Designing a minibinder against a redoxin domain protein

The target is a redoxin domain-containing protein from Oceanospirillales, and the sequence used here may be a single domain of it.

Target sequence: MVITYAGSGQSPILDHAFRLSSNNEPLTLRDHFKGHVILMTLLEPEANQEQLEALKQMFLRYRLRHFTVVGIHPETVQVTSNVSFPLLKLPTDSDHEHFQMLTGLAGPSGMTVCLVNRRGHQAAVFPDDPVPGNSKFMQKLEMLLAEHR

The binder is a helical miniprotein of 65 residues.

Starting binder sequence: MKTAKEYQEKKNKKVYEKQYKYIKKRVPEVTEDDFYFALLLFDNYTPEERFKKVLEYFEEIKKAQ

In silico complex, binder last:
Amino acid sequence: MVITYAGSGQSPILDHAFRLSSNNEPLTLRDHFKGHVILMTLLEPEANQEQLEALKQMFLRYRLRHFTVVGIHPETVQVTSNVSFPLLKLPTDSDHEHFQMLTGLAGPSGMTVCLVNRRGHQAAVFPDDPVPGNSKFMQKLEMLLAEHR
Amino acid sequence: MKTAKEYQEKKNKKVYEKQYKYIKKRVPEVTEDDFYFALLLFDNYTPEERFKKVLEYFEEIKKAQ
Repeated sequence: MVITYAGSGQSPILDHAFRLSSNNEPLTLRDHFKGHVILMTLLEPEANQEQLEALKQMFLRYRLRHFTVVGIHPETVQVTSNVSFPLLKLPTDSDHEHFQMLTGLAGPSGMTVCLVNRRGHQAAVFPDDPVPGNSKFMQKLEMLLAEHR
Repeated sequence: MKTAKEYQEKKNKKVYEKQYKYIKKRVPEVTEDDFYFALLLFDNYTPEERFKKVLEYFEEIKKAQ
């Protein structure tokens, strides 16, 4: 009989090397958010403040249900808004492009978000849909939040 | 890589334990890992301002529940 532990499997997403934007400290999502449902988005230079505010409110609302939002941006993009959720950067444009391909966050609109389940596996990608106003997104989020840790 | 807790403990264990207990009383759902990550998130502030930012962070989260 094979015993499988929740959150113990390999995950390229959880193990990807990032740096925290505020202080440049290296980190992985596994070290800090294992067992969380994670909303990931790539922040483009054109990211608008309404989208950032919507993500902030979602993060604040669901954070204590083991949910986190991470905003990922290239080294050259500066995010000046107080978003409350972690901002992570990738050291080079090549790393940024690779991560876009890995996650499917390469949408031209800049509105693409990815949901990662509690085991670190990509569960959904929502291109071009504003959140949280998307009922399909909210249904999927609630399903993922209800999964056992 | 080191966890946020391991990084911070080699610096100021007793201070952080008191700060965590203070926050835990206000927001019981906060775990130790949550607290130490918040310290890391605000590591670029002075120690006094850092705790203020961490407290505001969790109070904002609690208010949004």

The site has two neighboring parts. On one, the target's L20, L27, H32, F33 and P86 form a largely nonpolar surface, edged by the polar S22, N23 and E25; the binder's second helix lies here. On the other, a target helix and the loop after it present F59, L60 and L64 among the positive K56, R61 and R63, mostly facing the binder's third helix.

All structures and effects on binding described here are a prediction model's presumably reasonable guesses, and none has been measured. Each design is made from, and compared with, the best one so far, called the reference. Mutations always refer to the binder.

1. The first design carries E29D and A64Q. In the starting binder, E29 reaches from a loop to target L64, and A64, in the third helix, rests against target L60. The pair is expected to hurt binding severely. The model cannot place this binder with confidence, so its contacts are unknown. The shorter aspartate may fall short of the leucine, or polar glutamine may suit its nonpolar neighbor poorly. The starting binder remains the reference.

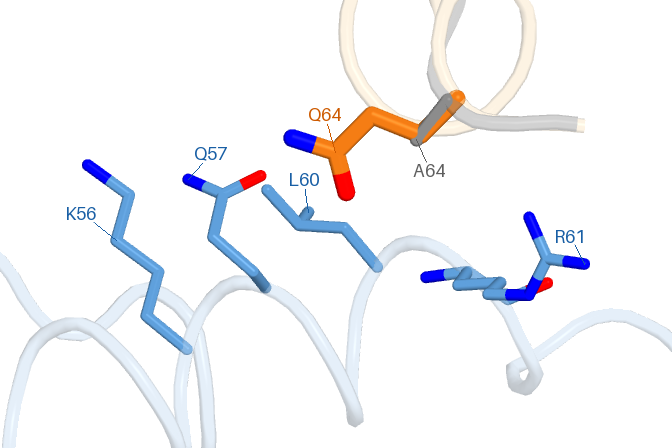
A64Q, laid onto the earlier design's pose, near target K56, Q57, L60 and R61, with the old side chain gray, the new one orange and target residues blue. Throughout, dashed lines are the polar contacts of just the one model drawn; only those that persist from model to model count as bonds in the text.

2. F37K and L40Y both alter the second helix. F37 sits against target H32, F33 and P86, while L40 touches target L20 and E25 and makes a backbone hydrogen bond to N23. These mutations are expected to hurt badly and are dropped. No reliable complex emerges. Burying a charged lysine in place of a phenyl ring is a plausible cause, though the tyrosine may contribute.

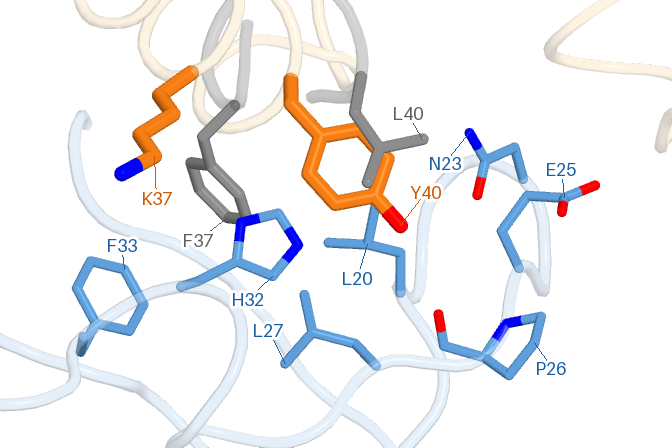
L40Y and F37K beside target L20, N23, E25, P26, L27, H32 and F33.

3. Next come M1L and D34S. The binder's N-terminal methionine lies along target P26, L27 and T28, and D34, in the second helix, forms a salt bridge with target R63. The combination is expected to hurt, and the reference stands. The binding geometry is again uncertain. Serine cannot make the salt bridge, but the effect could equally come from the branched leucine at the terminus.

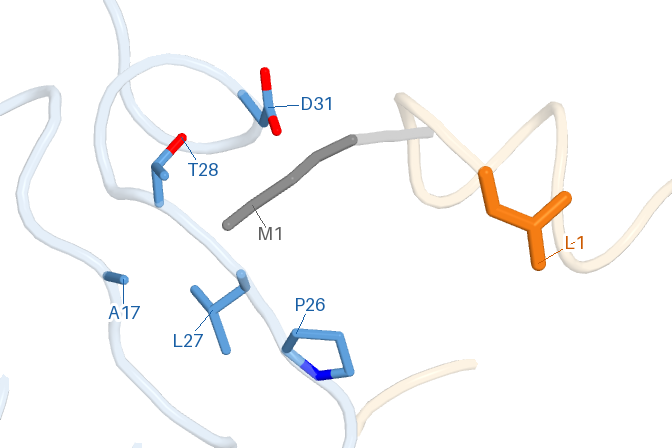
M1L, laid onto the earlier design's pose, with target A17, P26, L27, T28 and D31.

4. This design combines F37D with E60R. F37 covers target H32, F33 and P86. E60, in the third helix, pairs with the charge of target K56, touches L60 and hydrogen-bonds to S84. Together they are expected to hurt, so neither is kept. Without a trustworthy structure, only chemistry offers a reason: aspartate would bring a charge to a nonpolar surface, and arginine would face a lysine of like charge.

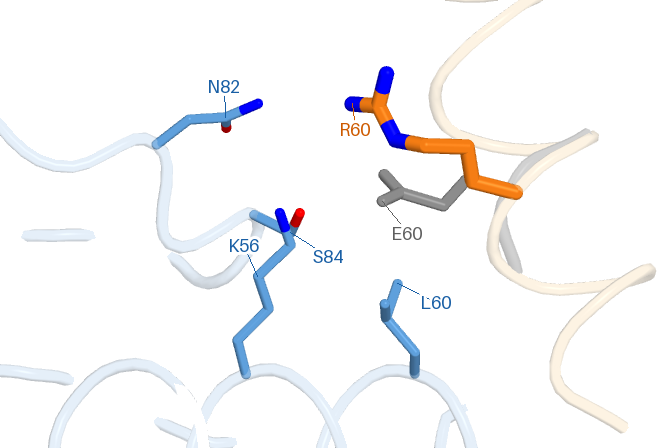
E60R, laid onto the earlier design's pose, among target K56, L60, N82 and S84.

5. V15E changes a first-helix residue with no lasting target contact, and L41M changes a second-helix residue that touches target L20 and makes a backbone hydrogen bond to S22. This design is expected to help greatly and becomes the reference. E15 stays clear of the target, while M41 keeps the bond to S22 and now meets target F85 and P86. Nearby, binder D43 gains a hydrogen bond to target N23, and binder L40 leaves target E25 and shifts its backbone bond from N23 to S22. Flexible methionine may let the helix settle better, although an indirect effect of E15 cannot be excluded.

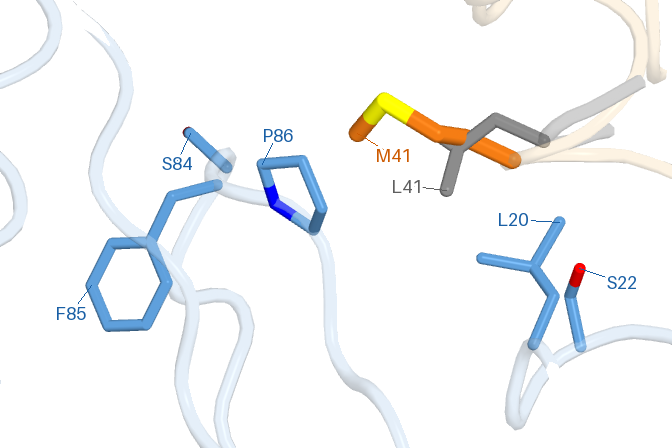
L41M with target L20, S22, S84, F85 and P86.

6. L40F and D43K follow. In the reference, L40 holds the target through its backbone bond to S22, and D43, in the following loop, touches and hydrogen-bonds to target N23. The two are expected to help, and both are carried forward. F40 spreads over target L20, E25, L27 and H32, with a backbone bond to N23, and K43 forms a salt bridge with target E25. Binder M41 trades target P86 for L20, and binder N44 loses target S22. Fuller nonpolar coverage and a complementary charge are both likely contributors.

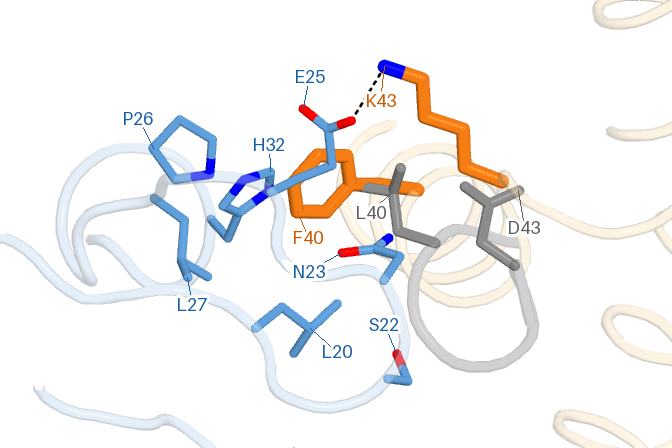
L40F and D43K against target L20, S22, N23, E25, P26, L27 and H32.

7. Here F37Y accompanies Q65M. F37 contacts target H32, F33 and P86, and the C-terminal Q65 touches target L64 and hydrogen-bonds to the backbone of L60 and R61. The change is expected to hurt and is set aside. Y37 keeps target H32 and F33 but misses P86. M65 still touches target L64, as binder V30 now does, but the hydrogen bonds are gone. Methionine lacks glutamine's amide, which may account for some of the loss.

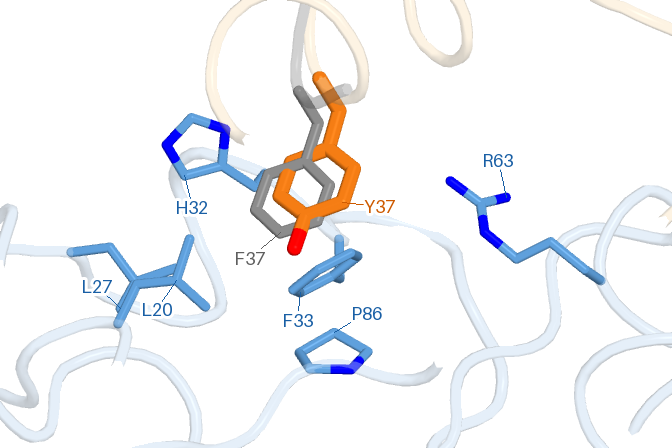
F37Y near target L20, L27, H32, F33, R63 and P86.

8. F37S replaces the ring lying on target H32, F33 and P86, and A64V enlarges the residue next to target L60. This pair is expected to hurt a great deal, leaving the reference unchanged. S37 makes only a hydrogen bond to target H32, while V64 touches target L60 and R61. A small polar group probably cannot repay the lost nonpolar surface, and valine's poor fit to helices may add to the cost.

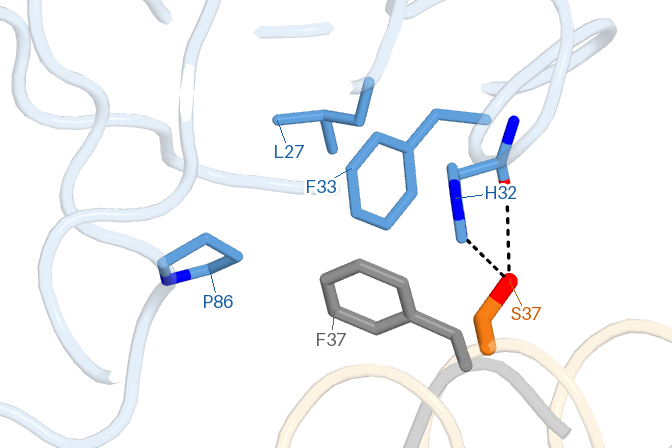
F37S facing target L27, H32, F33 and P86.

9. The next design pairs F37L, again at the ring on target H32, F33 and P86, with N44M, at a loop residue touching target N23. It is expected to hurt sharply and is discarded. L37 retains target H32 and F33 but not P86, and M44 lies against target S22 and N23. Being hydrophobic may not suffice at position 37, since leucine is smaller and not flat. However, methionine may also be a poor match for the polar target loop.

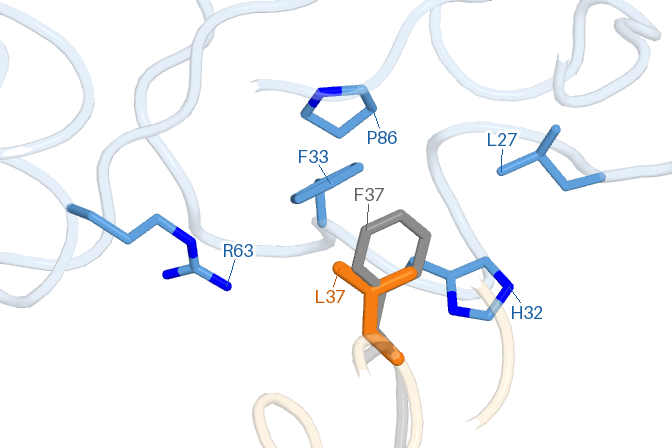
F37L with target L27, H32, F33, R63 and P86.

10. K43R and E60M alter two salt bridges: K43 pairs with target E25, and E60 pairs with target K56 while contacting L60 and S84. The mutations are expected to hurt severely, and neither is retained. The model finds no dependable arrangement of the chains. Arginine preserves its position's charge whereas methionine does not, making E60M the likelier cause.

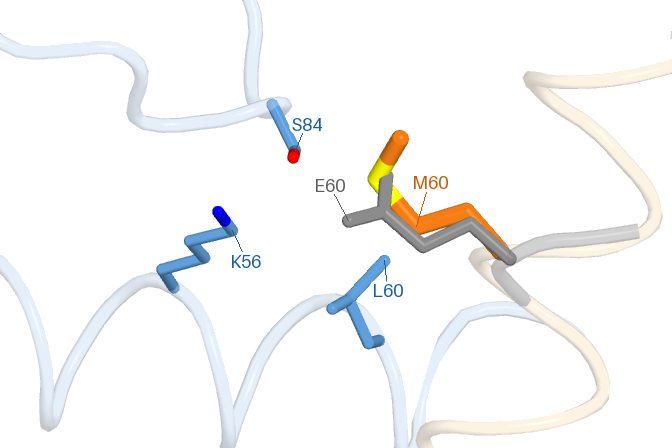
E60M, laid onto the earlier design's pose, beside target K56, L60 and S84.

11. Y57M and I61Y both lie in the third helix, where Y57 touches target F59 and I61 touches target R63 and L64. Binding is expected to stay about the same, so the reference holds. M57 makes no steady contact, but Y61 covers target F59, L60, R63 and L64. Hydrogen bonds are lost from binder M41 to target S22, from E60 to target S84, and from Q65 to the backbone of target L60. The ring's wider reach may simply offset these losses.

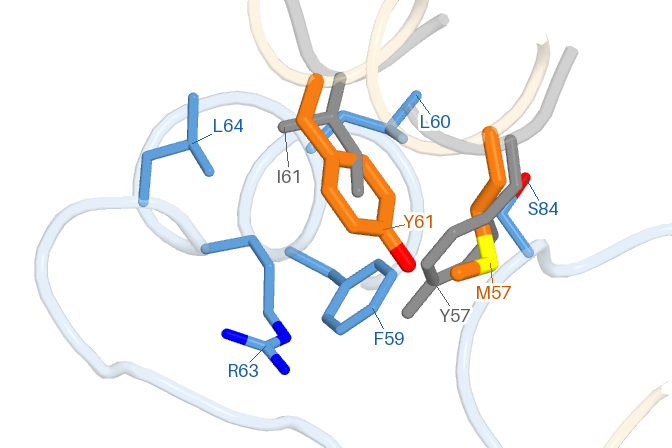
I61Y and Y57M opposite target F59, L60, R63, L64 and S84.

12. This design introduces F40M and E60H. F40 covers target L20, E25, L27 and H32, and E60 engages target K56, L60 and S84. Together these are expected to hurt badly, and both are dropped. M40 keeps its backbone bond to target N23 and most of the ring's neighbors, but both it and binder M41 lose target L20. M41 also loses its bond to target S22. H60 touches only target L60, though binder Y57 gains a hydrogen bond to the backbone of target S84. Thinner packing and the missing salt bridge could each be responsible.

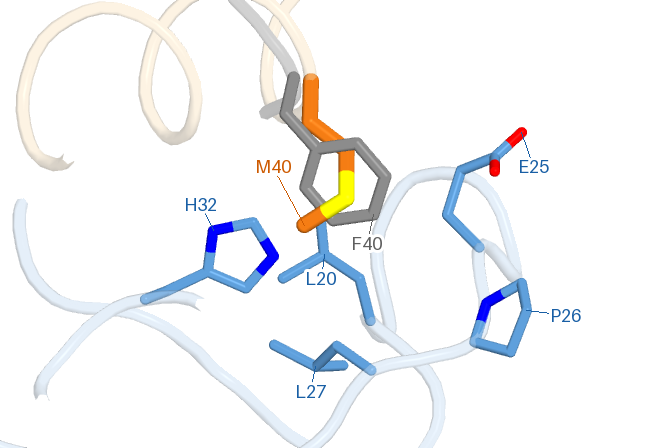
F40M alongside target L20, E25, P26, L27 and H32.

13. Y57F removes the hydroxyl from the ring on target F59, and A64F puts a ring in place of the methyl group beside target L60. Little net change in binding is expected, and the reference stays. F57 still touches target F59, while F64 meets target Q57 and L60. The hydroxyl appears dispensable. Position 64 evidently has room for a large side chain, so bulk alone is unlikely to explain designs 1 and 8.

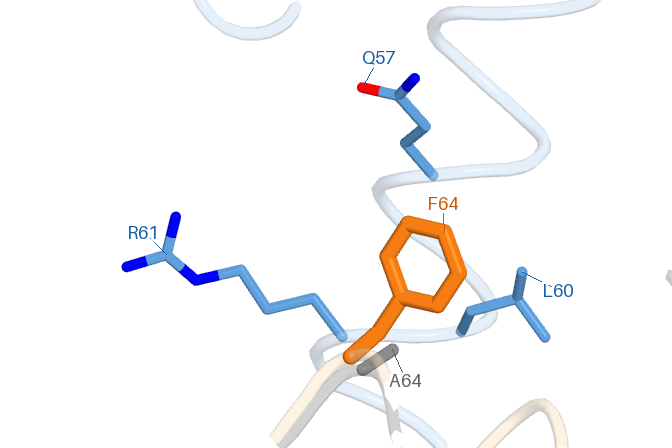
A64F next to target Q57, L60 and R61.

14. F37V is now combined with E60H, replacing the ring on target H32, F33 and P86 and the glutamate that reaches target K56, L60 and S84. This is expected to hurt heavily and is not kept. The binder's position cannot be predicted with confidence. Valine would cover less surface than the ring, and mostly neutral histidine is a poor partner for lysine. E60H is shared with design 12, which raises suspicion without isolating its effect.

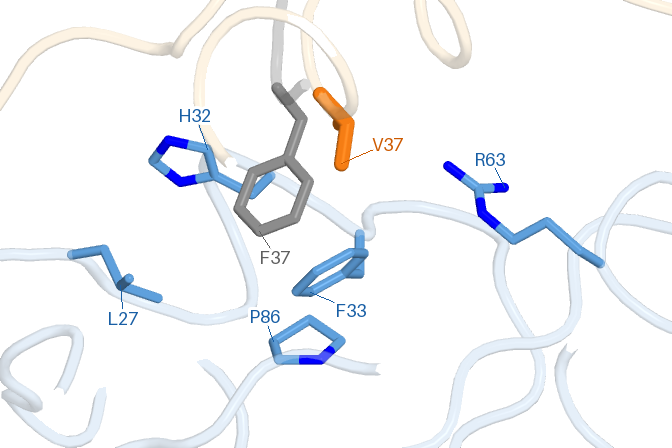
F37V near target L27, H32, F33, R63 and P86.

15. D34N neutralizes the partner of target R63, and F37Y adds a hydroxyl to the ring on target H32, F33 and P86. The design is expected to leave binding roughly unchanged and does not replace the reference. N34 only grazes target H36, R63 and L64, and binder M41 loses its bond to target S22. Binder D33, however, gains a hydrogen bond to target H36 and a salt bridge with R149, which may compensate. Y37 keeps the old contacts, including target P86. Tyrosine can therefore apparently fit, which points toward Q65M in design 7.

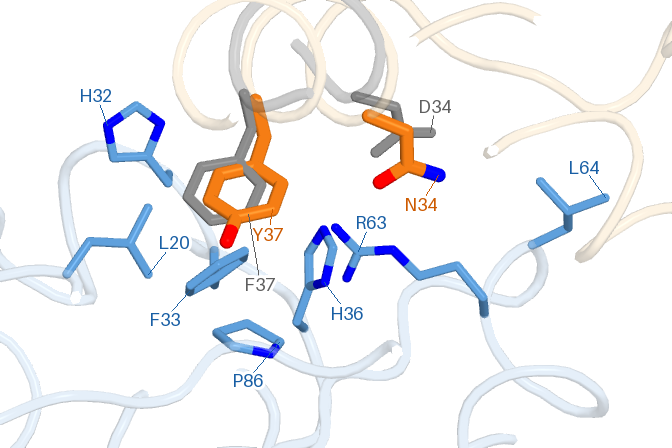
F37Y and D34N with target L20, H32, F33, H36, R63, L64 and P86.

16. E29K reverses the charge of the loop residue on target L64, and F37W changes the ring on target H32, F33 and P86. The pair is expected to help and becomes the reference. K29 still touches target L64, presumably through its hydrocarbon stem. W37 keeps the phenylalanine's partners and extends to target L20 and L27, while the backbone bond of binder M41 moves from target S22 to N23. The broader indole probably fills this surface better, though a contribution from K29 cannot be separated out.

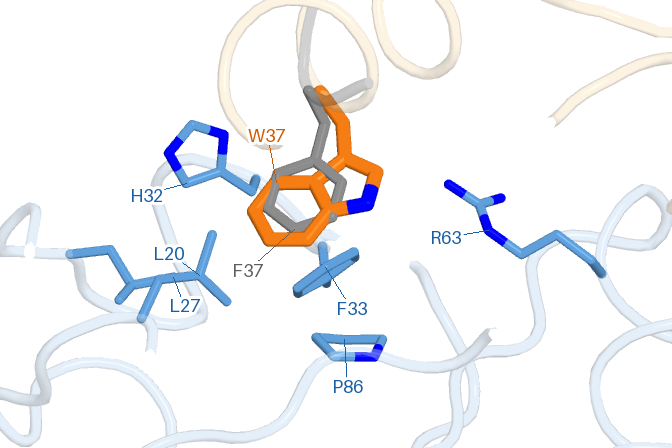
F37W against target L20, L27, H32, F33, R63 and P86.

Design 16 is the best overall, carrying V15E, E29K, F37W, L40F, L41M and D43K. Its interface is modelled with confidence, and it is predicted to bind far better than the starting binder.

Final binder sequence: MKTAKEYQEKKNKKEYEKQYKYIKKRVPKVTEDDFYWALFMFKNYTPEERFKKVLEYFEEIKKAQ

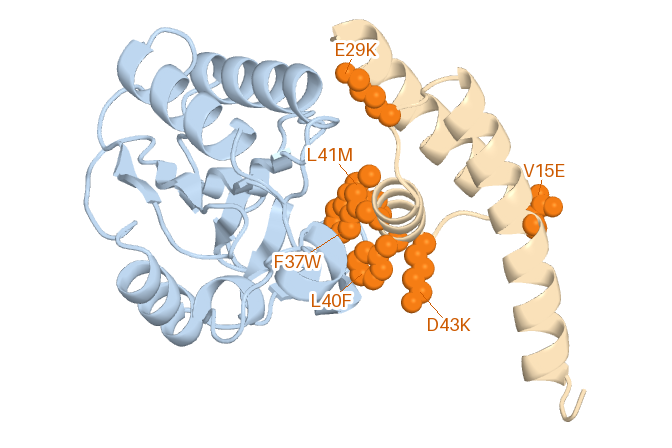
The whole final complex, with the target pale blue, the binder pale orange and the side chains that differ from the start as orange spheres.

Because the mutations come in pairs, preferences at single positions remain inferences. The predictions favor a broad nonpolar face on the binder's second helix: tryptophan at 37, phenylalanine at 40 and methionine at 41, together covering target L20, L27, H32, F33 and P86. At its edge, they favor backbone hydrogen bonds to target N23 and a lysine at 43 opposite target E25.

On the other part of the site, the predictions favor glutamate at 60 for target K56 and S84, and glutamine at 65 for the backbone of target L60 and R61. Aspartate at 34 pairs with target R63, though asparagine appears tolerable. Binder positions 57, 61 and 64 supply nonpolar contact with target F59, L60 and L64, and can take aromatic rings without a net gain. The main things to avoid are a small, aliphatic or charged residue at 37 and the loss of the acid at 60, since every design with either change is expected to bind worse.